Design review of a minibinder against a Nocardia TetR-family regulator

Target, a putative TetR-family transcriptional regulator from Nocardia: MGADSGAERRVYAGLTMQQRVERRRAALVDAAIVVVAEQGWRQLTVERICESAGLIRRYFYESFADLDALTVAVIDTLAEQLLTLVVRNDLTAPRAELIHTMVDEVVNYGVEHPNNVRVLFGEMAATDAAAQRRRAAIGRIVQVLASDGRTIHHVDDPTIDLTASLLVNGSIATLLDWLDGTIAMTQRQFIDDMAALWLRTTDNAIARFDEAS

Starting binder, 94 residues: GYRENARELLRLAQRVHRALRDEAPEAESEARVDDIEQFMEDHPEFFAANPHLRGYTNHTILKLRILVEIQARSGPVDLDSFLRFIDYVARLAQ

Predicted complex (target, then binder):
């Protein structure tokens, strides 16, 4: 029996030590999301996270060297959930359906998890680490959607990158405004109108390449 | 020739599929994706003559690197989009 599979794997009447550590880590991340969503990034402290998670301070340091490390883990966790939605876009579907499905899934995610959207994309009073990680996450989403556009339209031009960046960053801001009640639309109206804007904007972006001499 | 290159691309894609399906270590899965990227670099004339395939393959590599990362952190990932790429290449390889 190797050291890699040691005593932790032999505790099968309950969770292994490694599984307990991972559960505590996940609870700390979840608690941080709640603290940030309700009180803001400025109020995020080890004490508040531990209180919210029902864990003692030693368990914070079991998983994270400091608050910056936890902040990166929070951003990474939330960004992965959105990337999962975007990565599975079906490029064989008609464009209008592809866009509508993607917008529907992202808006539904925001309705089901408004704290996640506010934490990931809300106004930051966060550290440099959180800001850098958020920019990287948005950049990855833009990159995937620009790649979708290049594939669908058979166009390799910076216009694709511009359009993807505009639509992603604009959609983030408008989703937050809609969730906050600033934009007075039903969910169905918001999805339908946002999808229509995406379709028209992408049609306009590629129009000159359809007119190739 | 064309069909020989399409068959090799298919084989490389199937190796990535097996790695992800079987939840191979992240480094192994990344290496299998690197093999596809290397194939593209090694066969520039094949992909230049097939620009839709070139774009679709580049797109697929990008998504595969994201899926490998997500799987390493969070467990099994949805492979339906990748399976559609495999089906497309399989038709070219016939």
């Amino acid at each position: 029996m190797g050291a890699d599979s040691g005593a932790e794997r032999r505790v099968y009447a309950g969770l292994t030590m490694q599984q307990r550590v991972e559960r505590r880590r996940a609870a700390l991340v979840d608690a941080a999301i709640v603290v940030v969503a309700e009180q803001g990034w400025r109020q995020l402290t080890v004490e508040r996270i531990c209180e919210s998670a029902g864990l003692i301070r030693r368990y914070f340091y079991e998983s994270f060297a400091d608050l910056d490390a936890l902040t990166v883990a929070v951003i990474d966790t939330l960004a992965e959930q959105l990337l999962t939605l975007v990565v599975r876009n079906d490029l064989t579907a008609p464009r209008a359906e592809l866009i509508h499905t993607m917008v529907d899934e992202v808006v539904n995610y925001g309705v089901e998890h408004p704290n996640n959207v506010r934490v990931l994309f809300g106004e930051m009073a966060a550290t440099d680490a959180a800001a850098q990680r958020r920019r990287a996450a948005i950049g990855r989403i833009v990159q995937v959607l620009a790649s979708d556009g290049r594939t669908i339209h058979h166009v390799d031009d910076p216009t694709i990158d511009l359009t993807a960046s505009l639509l992603v960053n604009g959609s983030i801001a408008t989703l937050l405004d809609w969730l906050d009640g600033t934009i007075a639309m039903t969910q169905r109206q918001f999805i339908d109108d946002m999808a229509a804007l995406w379709l028209r904007t992408t049609d306009n972006a590629i129009a000159r390449f359809d007119e190739a001499s | 020739g064309y069909r020989e290159n399409a068959r090799e691309l298919l084989r490389l894609a199937q190796r990535v599929h097996r790695a992800l399906r079987d939840e191979a270590p992240e480094a192994e899965s990344e290496a299998r994706v690197d093999d596809i990227e290397q194939f593209m670099e090694d066969h520039p004339e094949f992909f230049a003559a097939n620009p839709h395939l070139r774009g679709y393959t580049n797109h697929t590599i990008l998504k595969l690197r994201i899926l490998v990362e997500i799987q390493a952190r969070s467990g099994p990932v949805d492979l339906d989009s990748f399976l559609r790429f495999i089906d497309y290449v399989a038709r070219l390889a016939q």

The site spanned two helical stretches of the target, around Glu80 to Arg88 and Arg140 to Thr151, and the loops following them. The binder's helix 4 lay against it, with Leu62, Ile66 and Leu67 covering a hydrophobic patch formed by target Leu83, Val87 and Val144. Around them, binder Lys63, Glu69 and Arg73 formed salt bridges with target Asp148, Arg140 and Glu80 respectively, while Arg84 on helix 5 paired with target Asp90. All structures and binding outcomes here were computed predictions, not measurements.

The variant with N58D and I66V gave a loss in predicted affinity against the starting design. On helix 4, Asn58 had made no lasting contact, while Ile66 had rested on target Leu83 and Val87. The shorter valine may have covered that patch less well, but the variant could not be placed reliably, and neither replacement was tested alone.

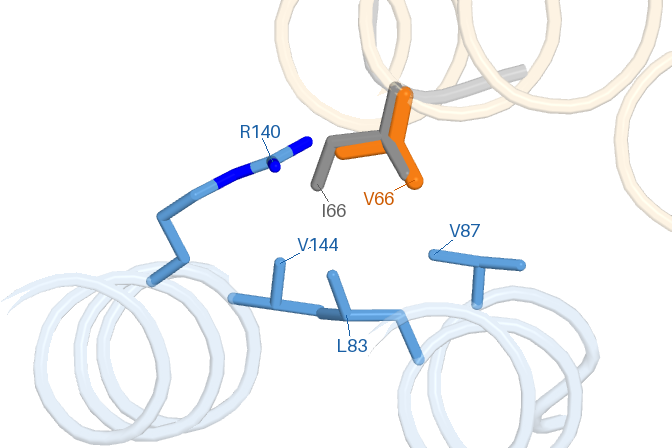
I66V near target Leu83, Val87 and Val144, with the old side chain gray, the new one orange and target residues blue. In every panel, a dashed line is a polar contact in that particular model; the text follows the consensus of the predictions, so the two can differ.

G55R left the binder's modelled hold on the target far tighter, and this variant became the running best. Gly55, on helix 4, had only grazed target Thr151. Arginine reached along the target loop, hydrogen-bonding to the His154 backbone and forming a salt bridge with Asp156, which binder Arg54 now also engaged. A side chain here probably helped by covering loop surface that glycine could not reach.

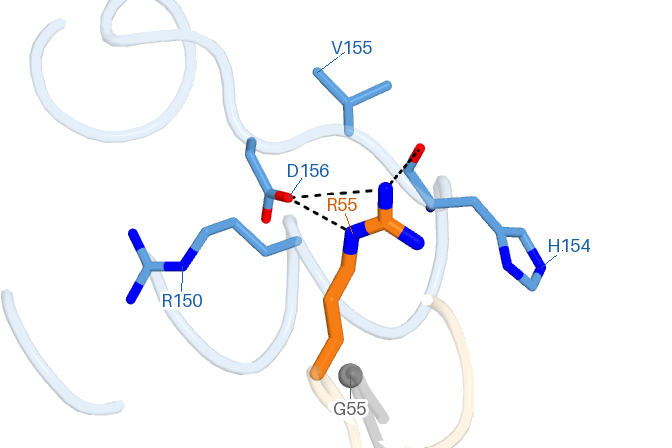
G55R beside target Arg150, His154, Val155 and Asp156.

For the variant with S74G and R84A, binding was expected to be far weaker than the running best's. Ser74 on helix 4 had hydrogen-bonded to target Glu80, and Arg84 on helix 5 had paired with target Asp90. Neither glycine nor alanine has a side chain able to bond to a carboxylate. No dependable pose emerged, and each replacement's share remained unknown.

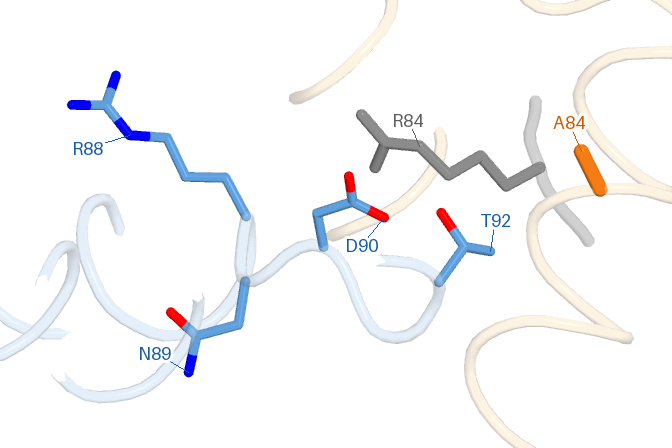
R84A, laid onto the earlier design's pose, near target Arg88, Asn89 and Asp90.

With R73F present, the binder's hold was predicted to loosen. On helix 4, phenylalanine lay against target Thr77 and Glu80 but gave up arginine's salt bridge to the latter, suggesting that this acidic spot preferred a charged partner. Binder Arg55 also lost its hydrogen bond to the target His154 backbone.

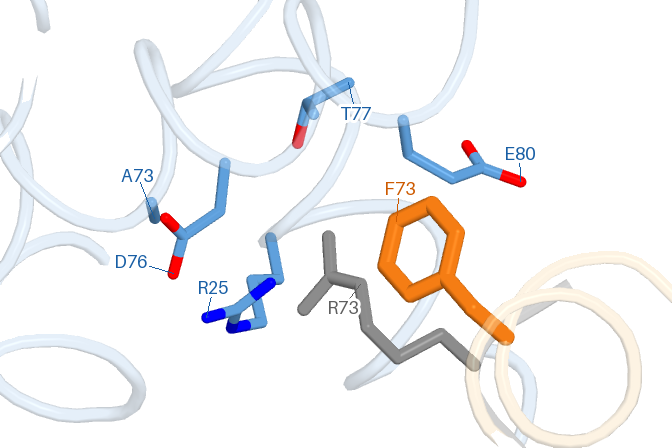
R73F with target Asp76, Thr77 and Glu80.

Binding was modelled for the variant with L62E and S81D, and the result was a large loss. Leu62 on helix 4 had nestled against target Gln143 and Val144, while Ser81 on helix 5 had skimmed target Val87 to Asn89. The variant had no trustworthy pose. Plausibly, one new acid sat poorly against hydrophobic Val144, or the other was repelled by target Asp90.

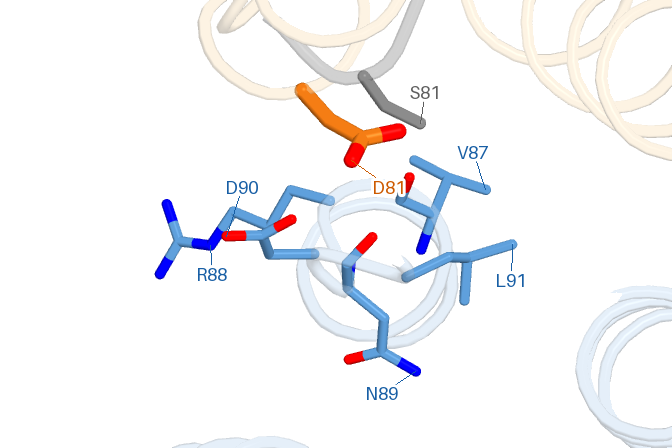
S81D near target Val87, Arg88, Asn89 and Asp90.

The variant with H52Y and R55Y came out near parity in predicted affinity and was not kept. On helix 4, Tyr52 still touched target Thr151 and His154 but lacked histidine's hydrogen bond. Tyr55 spread over target Arg150 and His154 to Asp156, while the salt bridges from binder positions 54 and 55 disappeared. Broader packing may have offset the lost polar contacts.

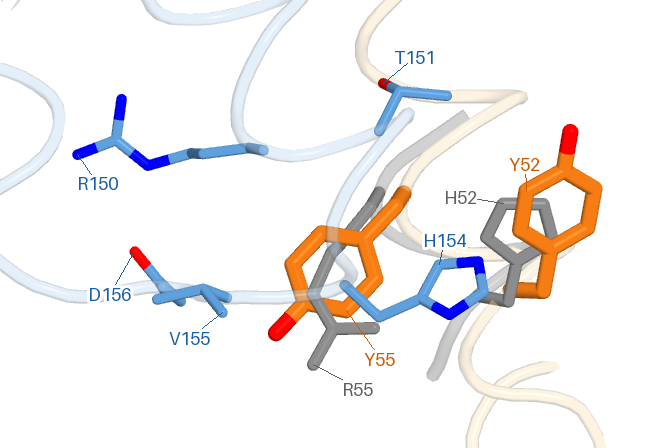
R55Y and H52Y beside target Arg150, Thr151, His154 and Asp156.

K63R with I66V left the computed hold far looser than the running best's, with no reliable placement. In the middle of helix 4, Lys63 had linked the target's Val87 backbone and Asp148, and Ile66 had also touched Val87. Arginine keeps the charge, but its broad tip may not have fitted, though the shortened side chain at 66 could also have been responsible.

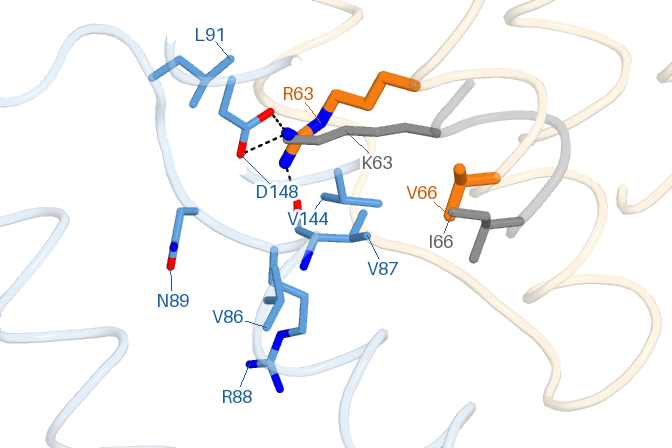
K63R and I66V among target Val87, Asn89, Val144 and Asp148.

For the variant with Y56W and R84S, expected binding was stronger, and it became the running best. On helix 4, the larger Trp56 ring kept tyrosine's contact with target Thr151 and added Thr92. On helix 5, Ser84 exchanged the salt bridge to target Asp90 for a hydrogen bond. Binder Lys63 also gained a hydrogen bond to the target Asn89 backbone, and binder Leu67 met target Val87. The gain belonged to the pair, as neither was isolated.

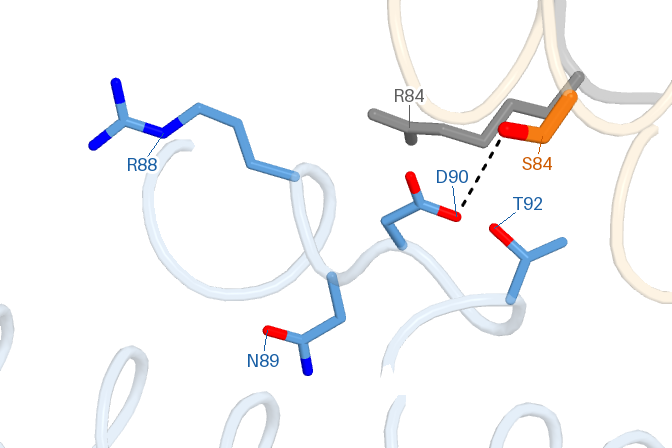
R84S near target Asn89, Asp90 and Thr92.

Once D80S and S81W were present, the hold was predicted to tighten, and both helix 5 replacements were carried forward. Trp81 leaned on target Arg88 and Asp90, in place of serine's hydrogen bond to the target Val87 backbone. Ser80 only brushed Asp90, where aspartate had lacked any consistent contact. Added surface or reduced charge repulsion may have helped, although binder His59 lost its hydrogen bond to target Ser147.

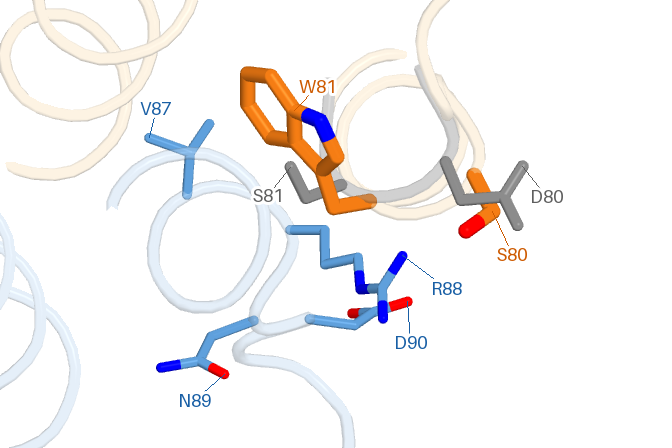
S81W and D80S with target Val87, Arg88 and Asp90.

Computed binding for the L20I variant was about level with the running best, which stayed unchanged. Neither side chain at this helix 1 position made sustained contact with the target.

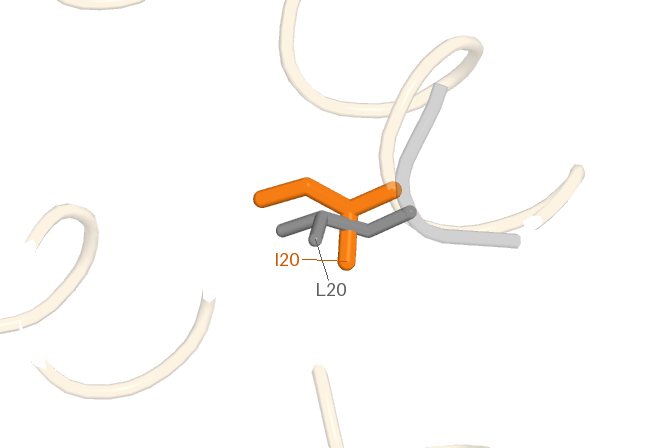
L20I, with no target residue close enough to be drawn.

Variant H59A brought a gain in predicted affinity and became the running best. His59 on helix 4 had touched target Leu91, Ser147 and Asp148, hydrogen-bonding to the last, whereas alanine touched only Ser147. However, binder His52 gained contact with target Thr151, and binder Arg55 added contact with target Arg150 and a backbone hydrogen bond to Thr151. Removing bulk perhaps let this end of the helix settle closer.

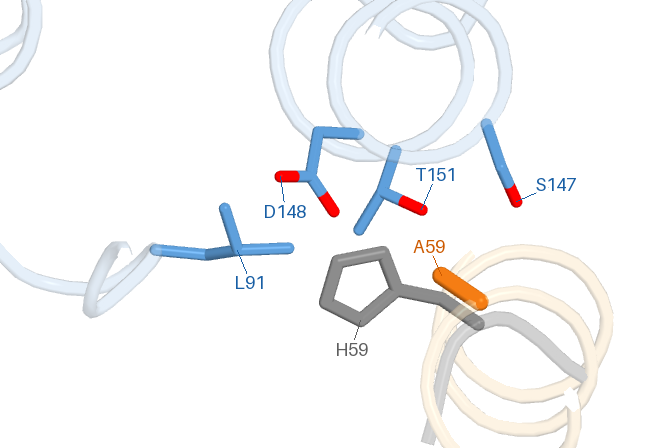
H59A facing target Leu91, Ser147, Asp148 and Thr151.

I70S with R73K left the modelled hold far looser, and the binder took a different pose. Ile70 and Arg73, on helix 4, had both engaged target Glu80, by packing and by a salt bridge respectively. Ser70 now just grazed target Asn89, and Lys73 found no steady partner. Keeping a positive charge was evidently not enough in this pair.

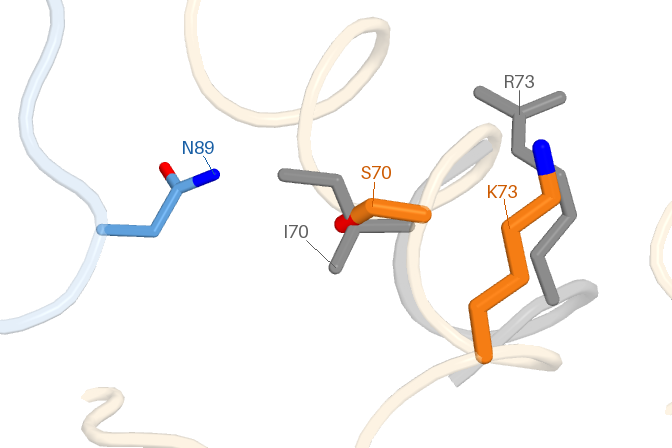
I70S and R73K near target Asn89, with the old binder laid onto the new pose.

For the K63I variant, binding was expected to be far weaker, and no convincing pose emerged. Binder Lys63 had lain against target Val87 and Val144, hydrogen-bonded to the Val87 and Asn89 backbones, and paired with Asp148. Isoleucine offers hydrophobic surface but none of that polar bonding, which likely explained the loss.

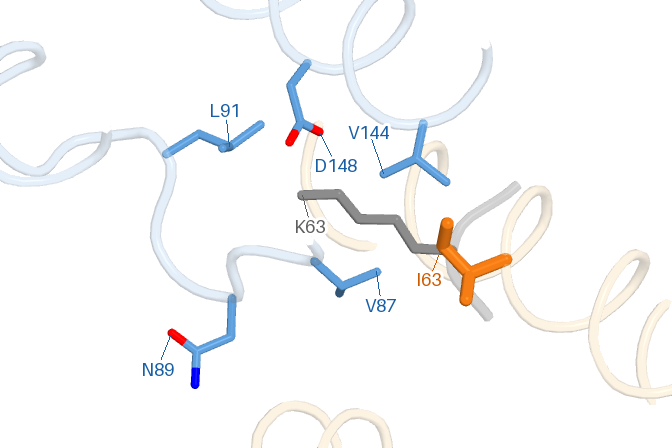
K63I among target Val87, Asn89, Val144 and Asp148.

With L62F and E69D in place on helix 4, the hold was predicted to loosen. Phe62 only skimmed target Gln143, where leucine had fitted against both Gln143 and Val144. The shorter Asp69 scarcely reached target Arg140 and lost glutamate's salt bridge. Either could have caused the decline, despite a new contact between binder Ile70 and target Thr84.

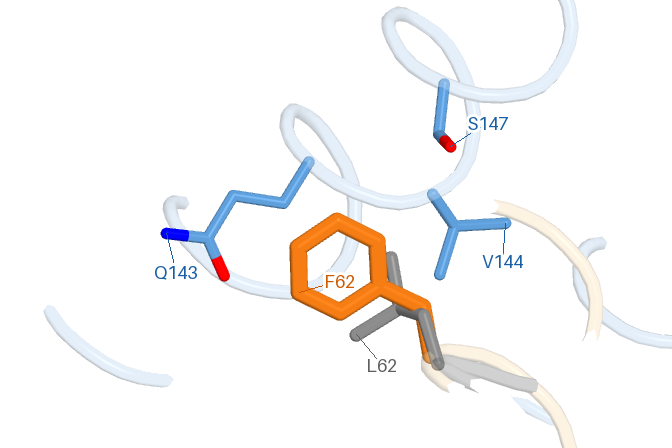
L62F beside target Gln143, Val144 and Ser147.

Modelling the variant with H52E and R55H showed a loss in binding relative to the running best. Binder Glu52 still touched target His154 but lost the hydrogen bond to it and the contact with Thr151. Binder His55 kept arginine's packing, but both salt bridges to target Asp156 vanished, as did binder Lys63's bond to target Asn89. The cost could not be assigned to either replacement alone.

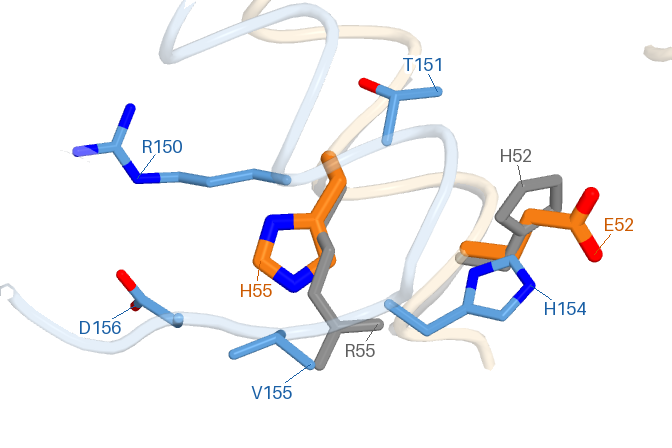
R55H and H52E with target Arg150, Thr151, His154 and Asp156.

The variant with R55Y and I66K gave a large loss in predicted affinity and could not be placed with confidence. Binder Arg55 had engaged the target from Arg150 to Asp156, and Ile66 had covered target Leu83 and Val87. Because Tyr55 had been tolerated in an earlier pair, putting lysine's charge on that hydrophobic patch was the likelier cause.

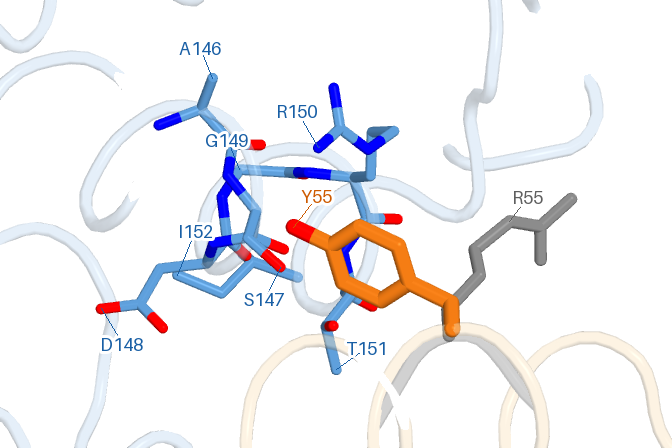
R55Y, laid onto the earlier design's pose, near target Ser147, Arg150 and Thr151.

R55L left the predicted hold about as it was, so arginine stayed. Binder Leu55 lay against target Arg150, His154 and Asp156 and kept the backbone hydrogen bond to Thr151, while binder Ala59 gained one to target Ser147. Parity without arginine's salt bridge suggested that filling this space mattered more than charge.

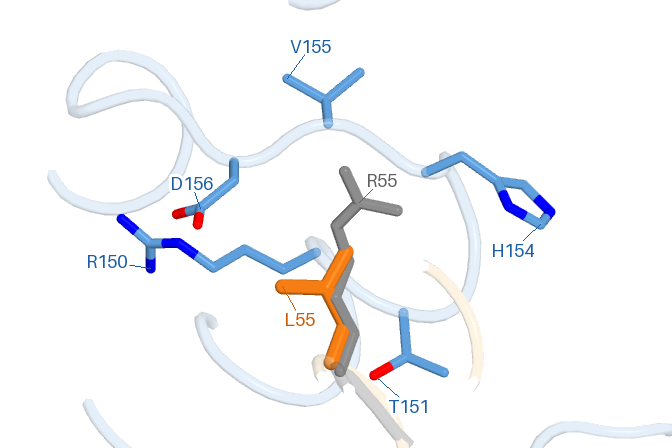
R55L beside target Arg150, Thr151, His154 and Asp156.

The best design overall carried G55R, Y56W, H59A, D80S, S81W and R84S. It was predicted to bind far better than the start, with a confidently modelled interface.

Final sequence: GYRENARELLRLAQRVHRALRDEAPEAESEARVDDIEQFMEDHPEFFAANPHLRRWTNATILKLRILVEIQARSGPVDLSWFLSFIDYVARLAQ

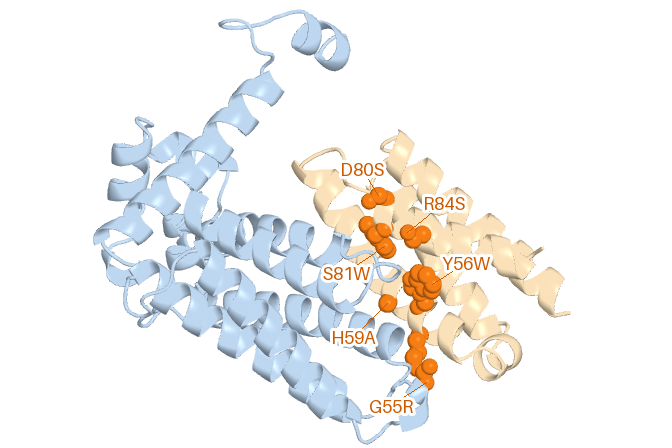
The final complex, with the target pale blue, the binder pale orange and side chains that differ from the start as orange spheres.

The predictions favored an interface carried by binder helix 4. At its center they favored lysine at 63, joining target Asp148 to the Val87 and Asn89 backbones, flanked by aliphatic Leu62 and Ile66 on the hydrophobic patch. Position 59 did better with a small alanine, whereas 55 needed a substantial side chain against the target's His154 loop, with arginine and leucine serving about equally. Arginine at 73 suited target Glu80. Evidence from paired replacements alone supported keeping binder His52, Glu69, Ile70 and Ser74, as it did Leu62 and Ile66, and adding tryptophans at 56 and 81 with serines at 80 and 84.

The predictions argued against glycine at 55, isoleucine at 63 and phenylalanine at 73. Less certainly, because these came in pairs, they disfavored charges at 62 or 66, arginine at 63, phenylalanine at 62, shorter side chains at 66, 69 or 70, acids at 52 or 81, and stripping the polar groups from both 74 and 84.